The target was a bacterial DUF86 domain-containing protein.

Target sequence: MNARRLRQLDYVGHMIDAIRLVHGYVEGTSREEFFADRKTQQAVILNILVLGEAATQLGNAYPEWAEQHSEVPWRSMRGMRNRLAHGYFEINLEVVWDTIKMSLPELEEKLAKVLHETPYREDL

Starting nanobody sequence, numbered sequentially: EVQLVESGGGVVQPGGSLRLSCAASGFTLSTSSSYWYRQAAGIERELIASIITPRTIYYVKSVKGRFTISRDNSENTMYLQMNSLRAEDTGLYYCATLPSVPPGAPRRQHWGQGTLVTVSS

Here is the predicted structure of the unmutated complex.
């Protein structure tokens, strides 16, 4: 059996991994603690950008498959960077925090459902 | 080396219960997407339950309400509690996992060898 190429489920898995990391980084963290913790802010922001990049690559590589799973907001995910910042020096931490608390849990559920509903094939 | 070893299968009467275990080694279950599949004679292996993240657990309609998937992270072991068993639940039960991998790497689903569940008198 040869090494597997990147498939739709590889990209979805990376999106789920990024969400798991964000949740772990802010576990037990208040909003005020997050706003004071630059290291955690940077780790969270990086993984939100990874989400957007993985969605972009999935949409480029498998556009028809992405349309078949329109329950996932692929276009909105690709735009996550723009929602967090309005330029080089303007990271909006309130939007980052709201993304963590409001958007990521729903996205996690949608992505996890895709993994659950999409059969894995060993021979690929 | 990634290994999954199922246990807990056996013969049980309709309405009975069994608890299947899937012991994992060579990777961490808590950062993996994990699954139970079953295979009845003459049918392709079917997914029946998933624990994708701690917050996302899914079941197919035929087992929902009767089966419960769970994980014990300290034992690196996943479980399937099967209650109110029916004849149509008979089959070979497999655990499977998609471990976390470095960014950009492909993923490989790993499988156990299976444990047989027979629901009959």
């Amino acid at each position: 059996m040869n090494a597997r190429r990147l498939r739709q489920l590889d990209y979805v898995g990376h999106m789920i991994d990024a969400i798991r990391l964000v949740h772990g980084y802010v576990e037990g963290t208040s909003r005020e603690e997050f706003f004071a913790d630059r290291k955690t802010q940077q780790a969270v922001i990086l993984n939100i950008l990874v989400l957007g990049e993985a969605a972009t690559q999935l949409g480029n590589a498998y556009p028809e498959w992405a349309e078949q799973h329109s329950e996932v907001p692929w276009r909105s995910m690709r735009g996550m960077r723009n929602r967090l910042a309005h330029g080089y020096f303007e990271i909006n931490l309130e939007v980052v925090w709201d993304t963590i608390k409001m958007s990521l849990p729903e996205l996690e559920e949608k992505l996890a459902k895709v993994l659950h509903e999409t059969p894995y094939r060993e021979d690929l | 080396e990634v290994q999954l070893v199922e246990s807990g299968g056996g013969v049980v009467q309709p309405g009975g219960s069994l608890r299947l275990s899937c012991a994992a080694s060579g990777f961490t279950l808590s950062t993996s997407s994990s699954y139970w599949y079953r295979q009845a004679a003459g049918i392709e292996r079917e997914l029946i339950a998933s624990i994708i993240t701690p917050r996302t657990i899914y079941y197919v309609k035929s087992v929902k309400g009767r089966f419960t998937i769970s994980r014990d992270n300290s034992e690196n072991t996943m479980y399937l509690q099967m209650n109110s068993l029916r004849a149509e639940d008979t089959g070979l039960y497999y655990c499977a996992t998609l471990p976390s991998v470095p960014p950009g790497a492909p993923r490989r689903q790993h499988w156990g060898q299976g444990t047989l569940v027979t629901v009959s008198s």

All structures and effects on binding described here were a computational model's plausible guesses, and none was measured.

The first step, S33D, replaced CDR1 Ser33, which hydrogen-bonded to target Arg20. Modeling suggested that the binder lost much of its affinity, so the starting design remained the incumbent (the best design so far). No reliable bound structure emerged. Aspartate could in principle pair with arginine, but its charge may have been poorly tolerated beside the target's nonpolar Ile16 and Leu115.

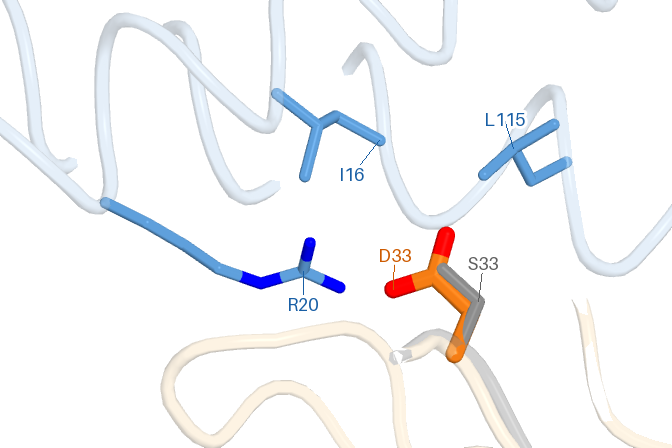
S33D overlaid on the earlier pose, with the old side chain gray, the new one orange, and target Ile16, Arg20 and Leu115 blue. In every panel, a dashed line is a polar contact in that particular model; the text counts only contacts that most of the models share.

Y58S shortened CDR2 Tyr58, which lay against target Ala112, Lys113 and His116 and hydrogen-bonded to the Glu109 backbone. Against the incumbent, predicted binding was far weaker. The variant could not be placed with confidence, probably because serine could neither cover this stretch of helix nor reach its backbone.

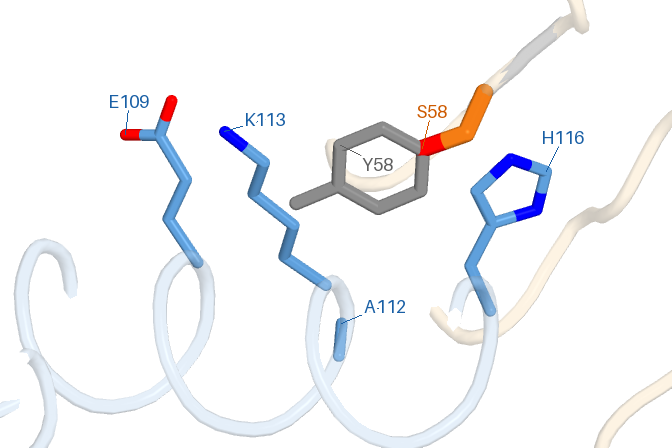
Y58S overlaid on the earlier pose, with target Glu109, Ala112, Lys113 and His116.

R108F altered CDR3 Arg108, which only grazed target Tyr120. Computed affinity decreased relative to the incumbent, and the binding geometry became uncertain. So marginal a contact did not explain the loss.

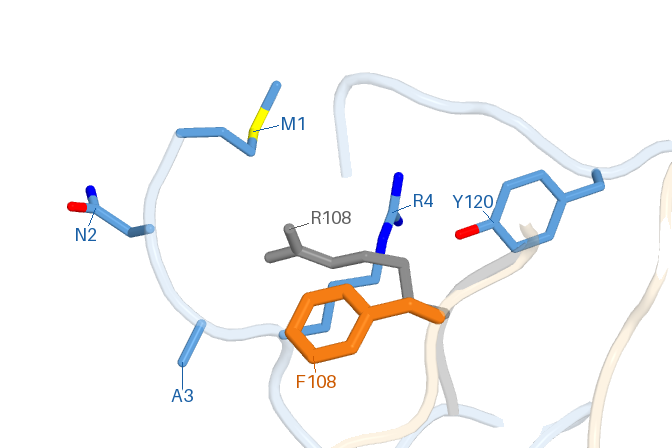
R108F overlaid on the earlier pose, with target Arg4 and Tyr120.

T53K put lysine in place of CDR2 Thr53, which rested on target Glu108 and hydrogen-bonded to it. The binder was predicted to end up binding far worse, with no dependable model of the complex. Although its charge complemented glutamate, lysine was perhaps too long for a site that accommodated a short hydroxyl side chain.

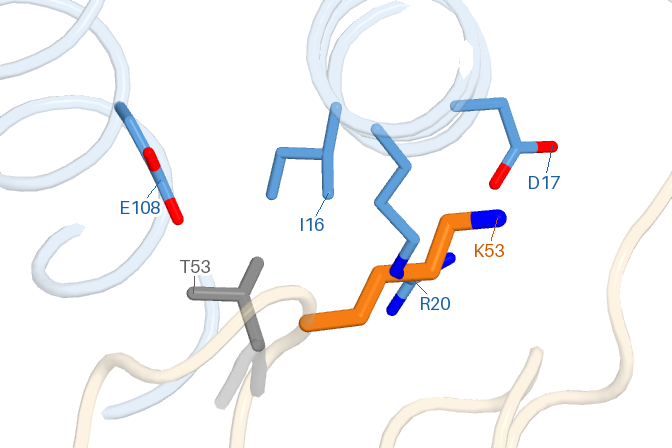
T53K overlaid on the earlier pose, with target Ile16, Arg20 and Glu108.

T56N changed CDR2 Thr56, which sat against target Glu108 and Ala112. Modeling suggested that the binder gained affinity, and this variant became the incumbent. Asn56 kept the Ala112 contact and formed a hydrogen bond to Glu108, a likely source of the gain given the reach of its amide. Nearby, binder Ile52 traded contact with target Ile16 for His116.

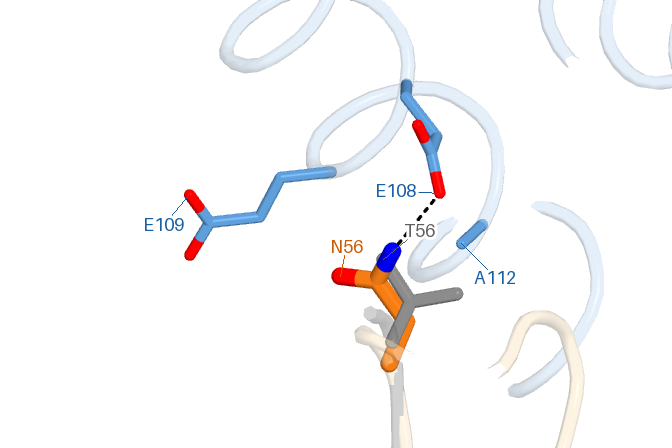
T56N, with target Glu108, Glu109 and Ala112.

S100T added a methyl group to CDR3 Ser100, a hydrogen-bond partner of target Asp17. Predicted binding was roughly equivalent to that of the incumbent, which was kept. Threonine made the same bond, suggesting that the hydroxyl was what mattered, while binder Ile52 lost contact with target His116.

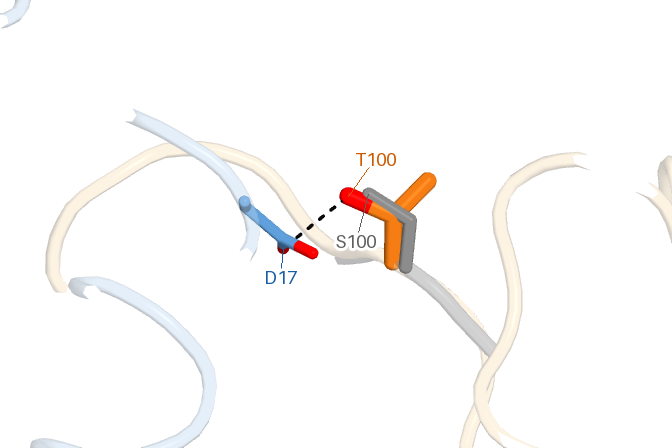
S100T, with target Asp17.

S50K lengthened CDR2 Ser50, which touched and hydrogen-bonded to target His116. Modeled affinity fell sharply below that of the incumbent. No trustworthy pose was found; the long, charged side chain probably lacked room against the target helix.

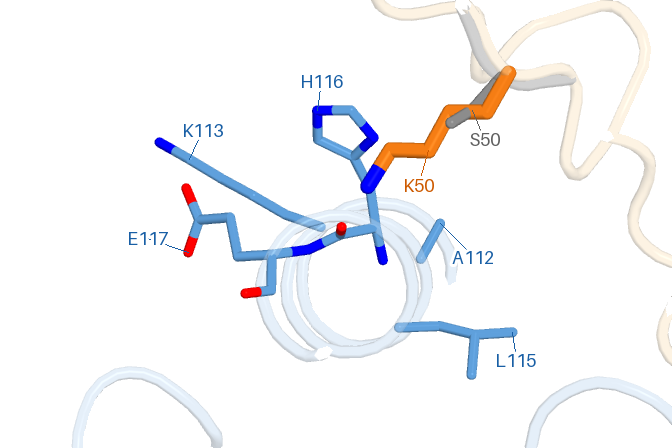
S50K overlaid on the earlier pose, with target Ala112, Leu115 and His116.

R107D reversed the charge of CDR3 Arg107, which formed a salt bridge with target Asp17, lay against Asp10 and Gly13, and hydrogen-bonded to Asp10 through its own backbone. The resulting binder was expected to bind far worse, and its placement was unresolved. Aspartate would have forfeited the salt bridge and was presumably repelled by this acidic patch.

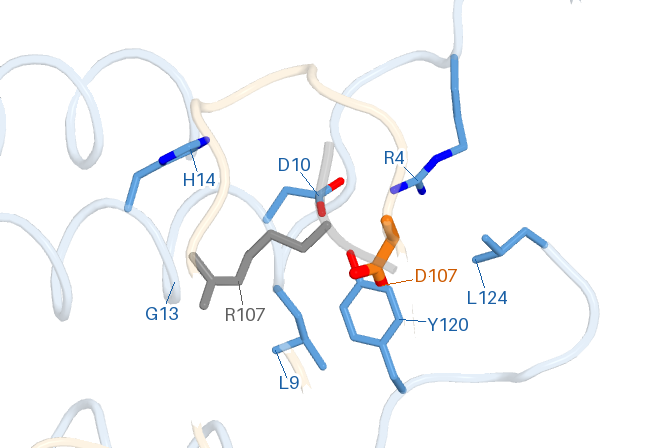
R107D overlaid on the earlier pose, with target Asp10, Gly13 and His14.

Y35N+P106T+R107V changed the same arginine together with binder Tyr35, which brushed target Leu115, and binder Pro106, which rested on target Arg4 and Leu6. Modeling indicated a large loss of affinity and gave no convincing complex. Removal of the salt bridge was a plausible cause, but the three replacements could not be judged separately.

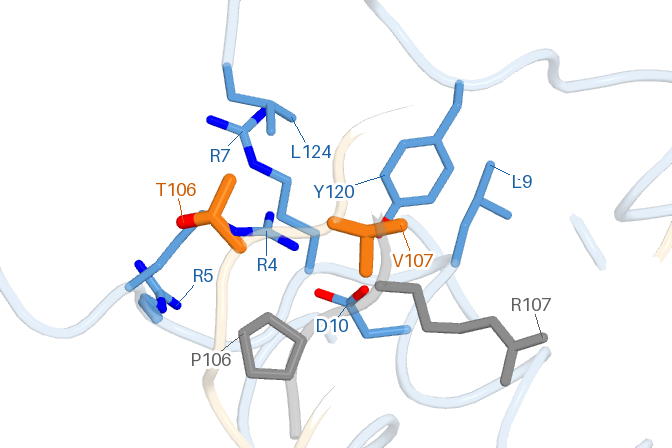
P106T+R107V overlaid on the earlier pose, with target Arg4, Leu9 and Asp10.

L98V trimmed CDR3 Leu98, which contacted target Tyr120. Compared with the incumbent, predicted binding was stronger, and L98V was carried forward with T56N. Valine still met Tyr120, while binder Asn56 gained contact with target Glu109 and binder Tyr58 bonded to that residue's backbone. The smaller side chain may have let the interface settle better, even though binder Arg107 drew near the like-charged target Arg20.

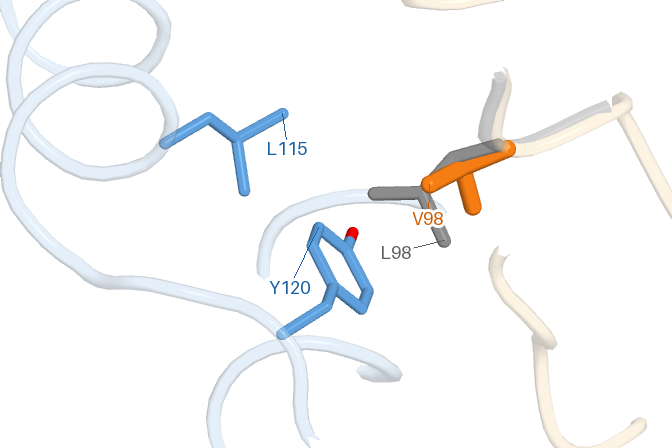
L98V, with target Leu115 and Tyr120.

N56S shortened binder Asn56, then hydrogen-bonded to target Glu108 and in contact with Glu109 and Ala112. In the model, the binder ended up binding worse, so asparagine stayed. Serine only skimmed those residues and was apparently too short to keep the bond. Hydrogen bonds involving backbone atoms were also lost between binder Tyr58 and target Lys113, and between binder Arg107 and target Arg7.

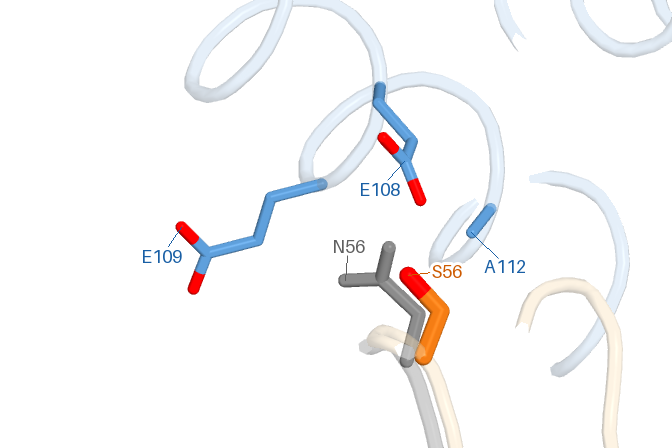
N56S, with target Glu108, Glu109 and Ala112.

S33F+R55Q+Q109R made a replacement in each CDR. Beforehand, binder Ser33 hydrogen-bonded to target Arg20, binder Arg55 formed a hydrogen bond with target His23 and a salt bridge with Glu108, and binder Gln109 lay on target Tyr120. Modeling suggested a gain in affinity, and all three entered the incumbent. Phe33 nestled against target Gly13, Ile16 and Leu115, whereas Gln55 scarcely reached Glu108 and Arg109 stayed on Tyr120. Target Arg20 lost its bonds to the backbone of binder Ser32 and Ile52, but was no longer close to binder Arg107. Burial of nonpolar surface by the ring may have outweighed the lost polar contacts, although no variant isolated it.

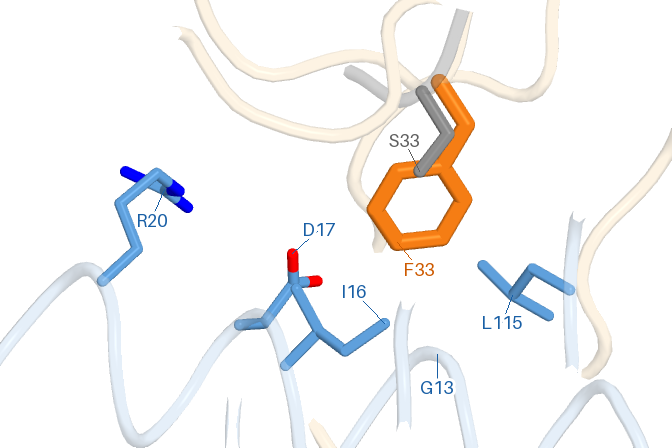
S33F, with target Gly13, Ile16, Arg20 and Leu115.

T53I+V101A+R109Y replaced binder Thr53, bonded to target Glu108; binder Val101, at the fringe of target His14 and Asp17; and binder Arg109, on target Tyr120. With the incumbent as reference, computed affinity decreased greatly. Ile53 touched target Glu108, Glu109 and Ala112 without a hydrogen bond, while Ala101 and Tyr109 kept their predecessors' contacts. Binder Asn56 switched its bond from target Glu108 to His116, which lost its packing with binder Leu47 and Ser50. Depriving Glu108 of these hydrogen bonds was a likely cost, though the combined step left the cause open.

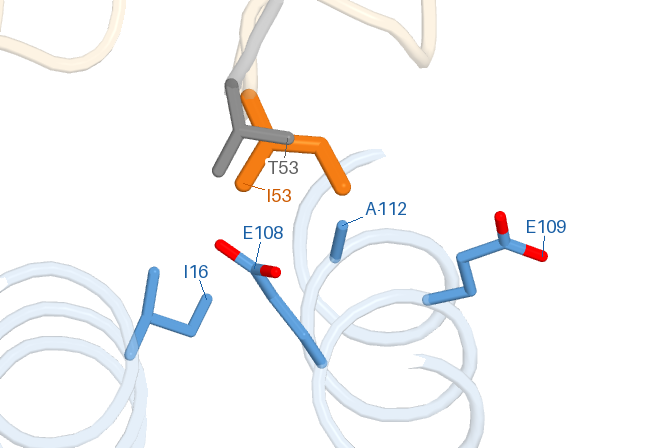
T53I, with target Ile16, Glu108, Glu109 and Ala112.

V101P+A105S+R109Q again varied binder Val101 and Arg109, along with Ala105, whose backbone hydrogen-bonded to target His14. Predicted binding was about equivalent, and the incumbent was retained. Each new residue kept the old one's contacts, with some rearrangement elsewhere. These positions appeared tolerant, as might be expected for peripheral or backbone contacts, but offsetting effects could not be excluded.

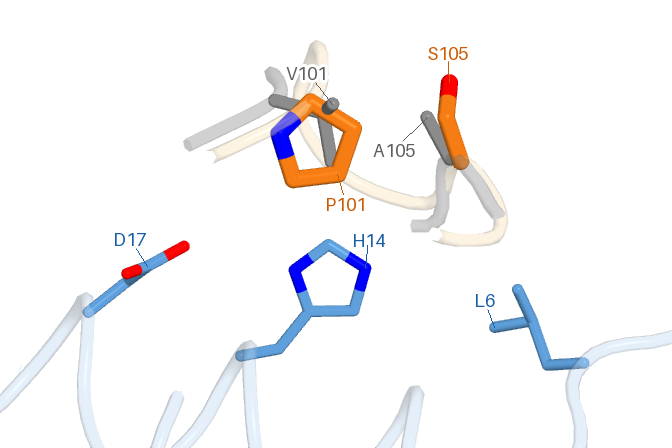
V101P+A105S, with target Leu6, His14 and Asp17.

Y35I replaced binder Tyr35, which made only glancing contact with target Leu115. The binder was predicted to bind far worse than before. Ile35 had no persistent target contact, and binder Ser50, Tyr58 and Arg107 lost interactions with target His116, Lys113 and His14, respectively. Direct contact could hardly explain so large an effect; the tyrosine may instead have supported the binding loops, which would also fit the earlier variant containing Y35N.

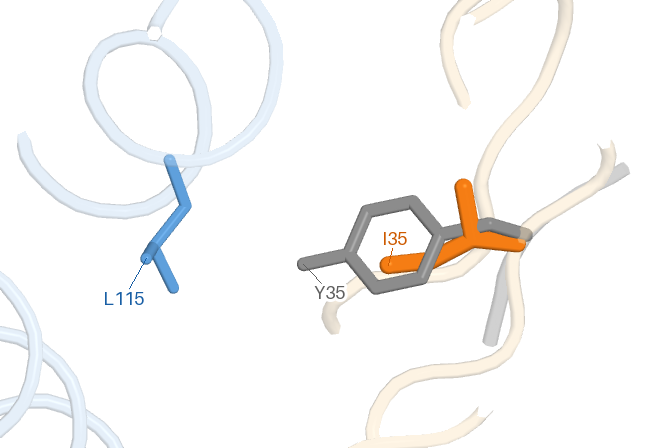
Y35I, with target Leu115.

I52E introduced a carboxylate at CDR2 Ile52, which lay against target Ala112 and Leu115. Modeling suggested a steep loss of affinity, with no reliable bound arrangement. Burying a charge on this nonpolar surface, near target Glu108, was probably costly.

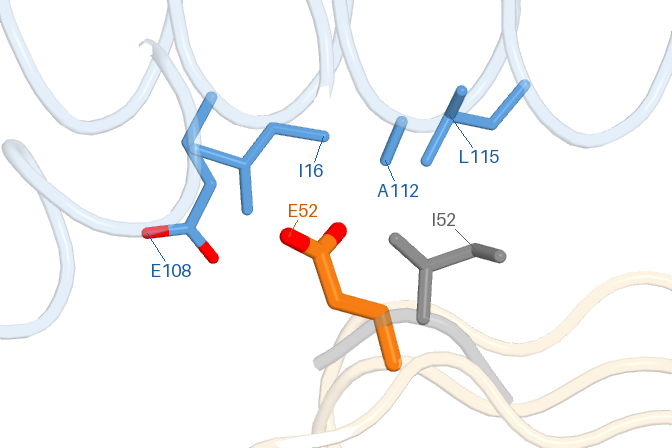
I52E overlaid on the earlier pose, with target Ile16, Glu108, Ala112 and Leu115.

The best design overall carried S33F+R55Q+T56N+L98V+Q109R. It was predicted to bind far better than the starting design, and its interface was modeled with confidence.

Final sequence: EVQLVESGGGVVQPGGSLRLSCAASGFTLSTSFSYWYRQAAGIERELIASIITPQNIYYVKSVKGRFTISRDNSENTMYLQMNSLRAEDTGLYYCATVPSVPPGAPRRRHWGQGTLVTVSS

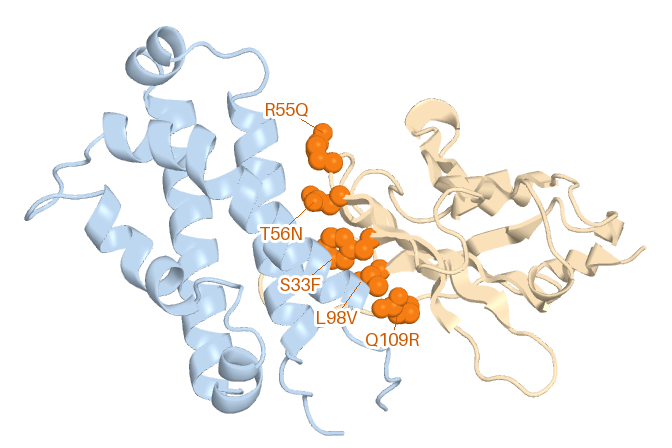
The whole final complex, with the target pale blue, the binder pale orange, and side chains that differ from the start as orange spheres.

Taken together, the predictions favored a binder that covered the target's nonpolar patch at Gly13, Ile16, Ala112 and Leu115 and satisfied the polar groups around it. Binder Ile52 and Phe33 supplied the hydrophobic cover, although Phe33 was tested only in combination. Along the target helix from Glu108 to His116, the models preferred the binder's aromatic Tyr58, a small Ser50, and the neutral hydrogen-bond donors Thr53 and Asn56. In CDR3, they favored a positive Arg107 facing target Asp10 and Asp17, a hydroxyl at position 100, and valine over leucine at position 98, beside target Tyr120. Binder positions 101, 105 and 109 seemed more permissive. The predictions argued against acidic residues at binder positions 33, 52 and 107, lysine at 50 or 53, and shortening to serine at 56 or 58. They also favored keeping binder Tyr35 and Arg108, despite how little either touched the target.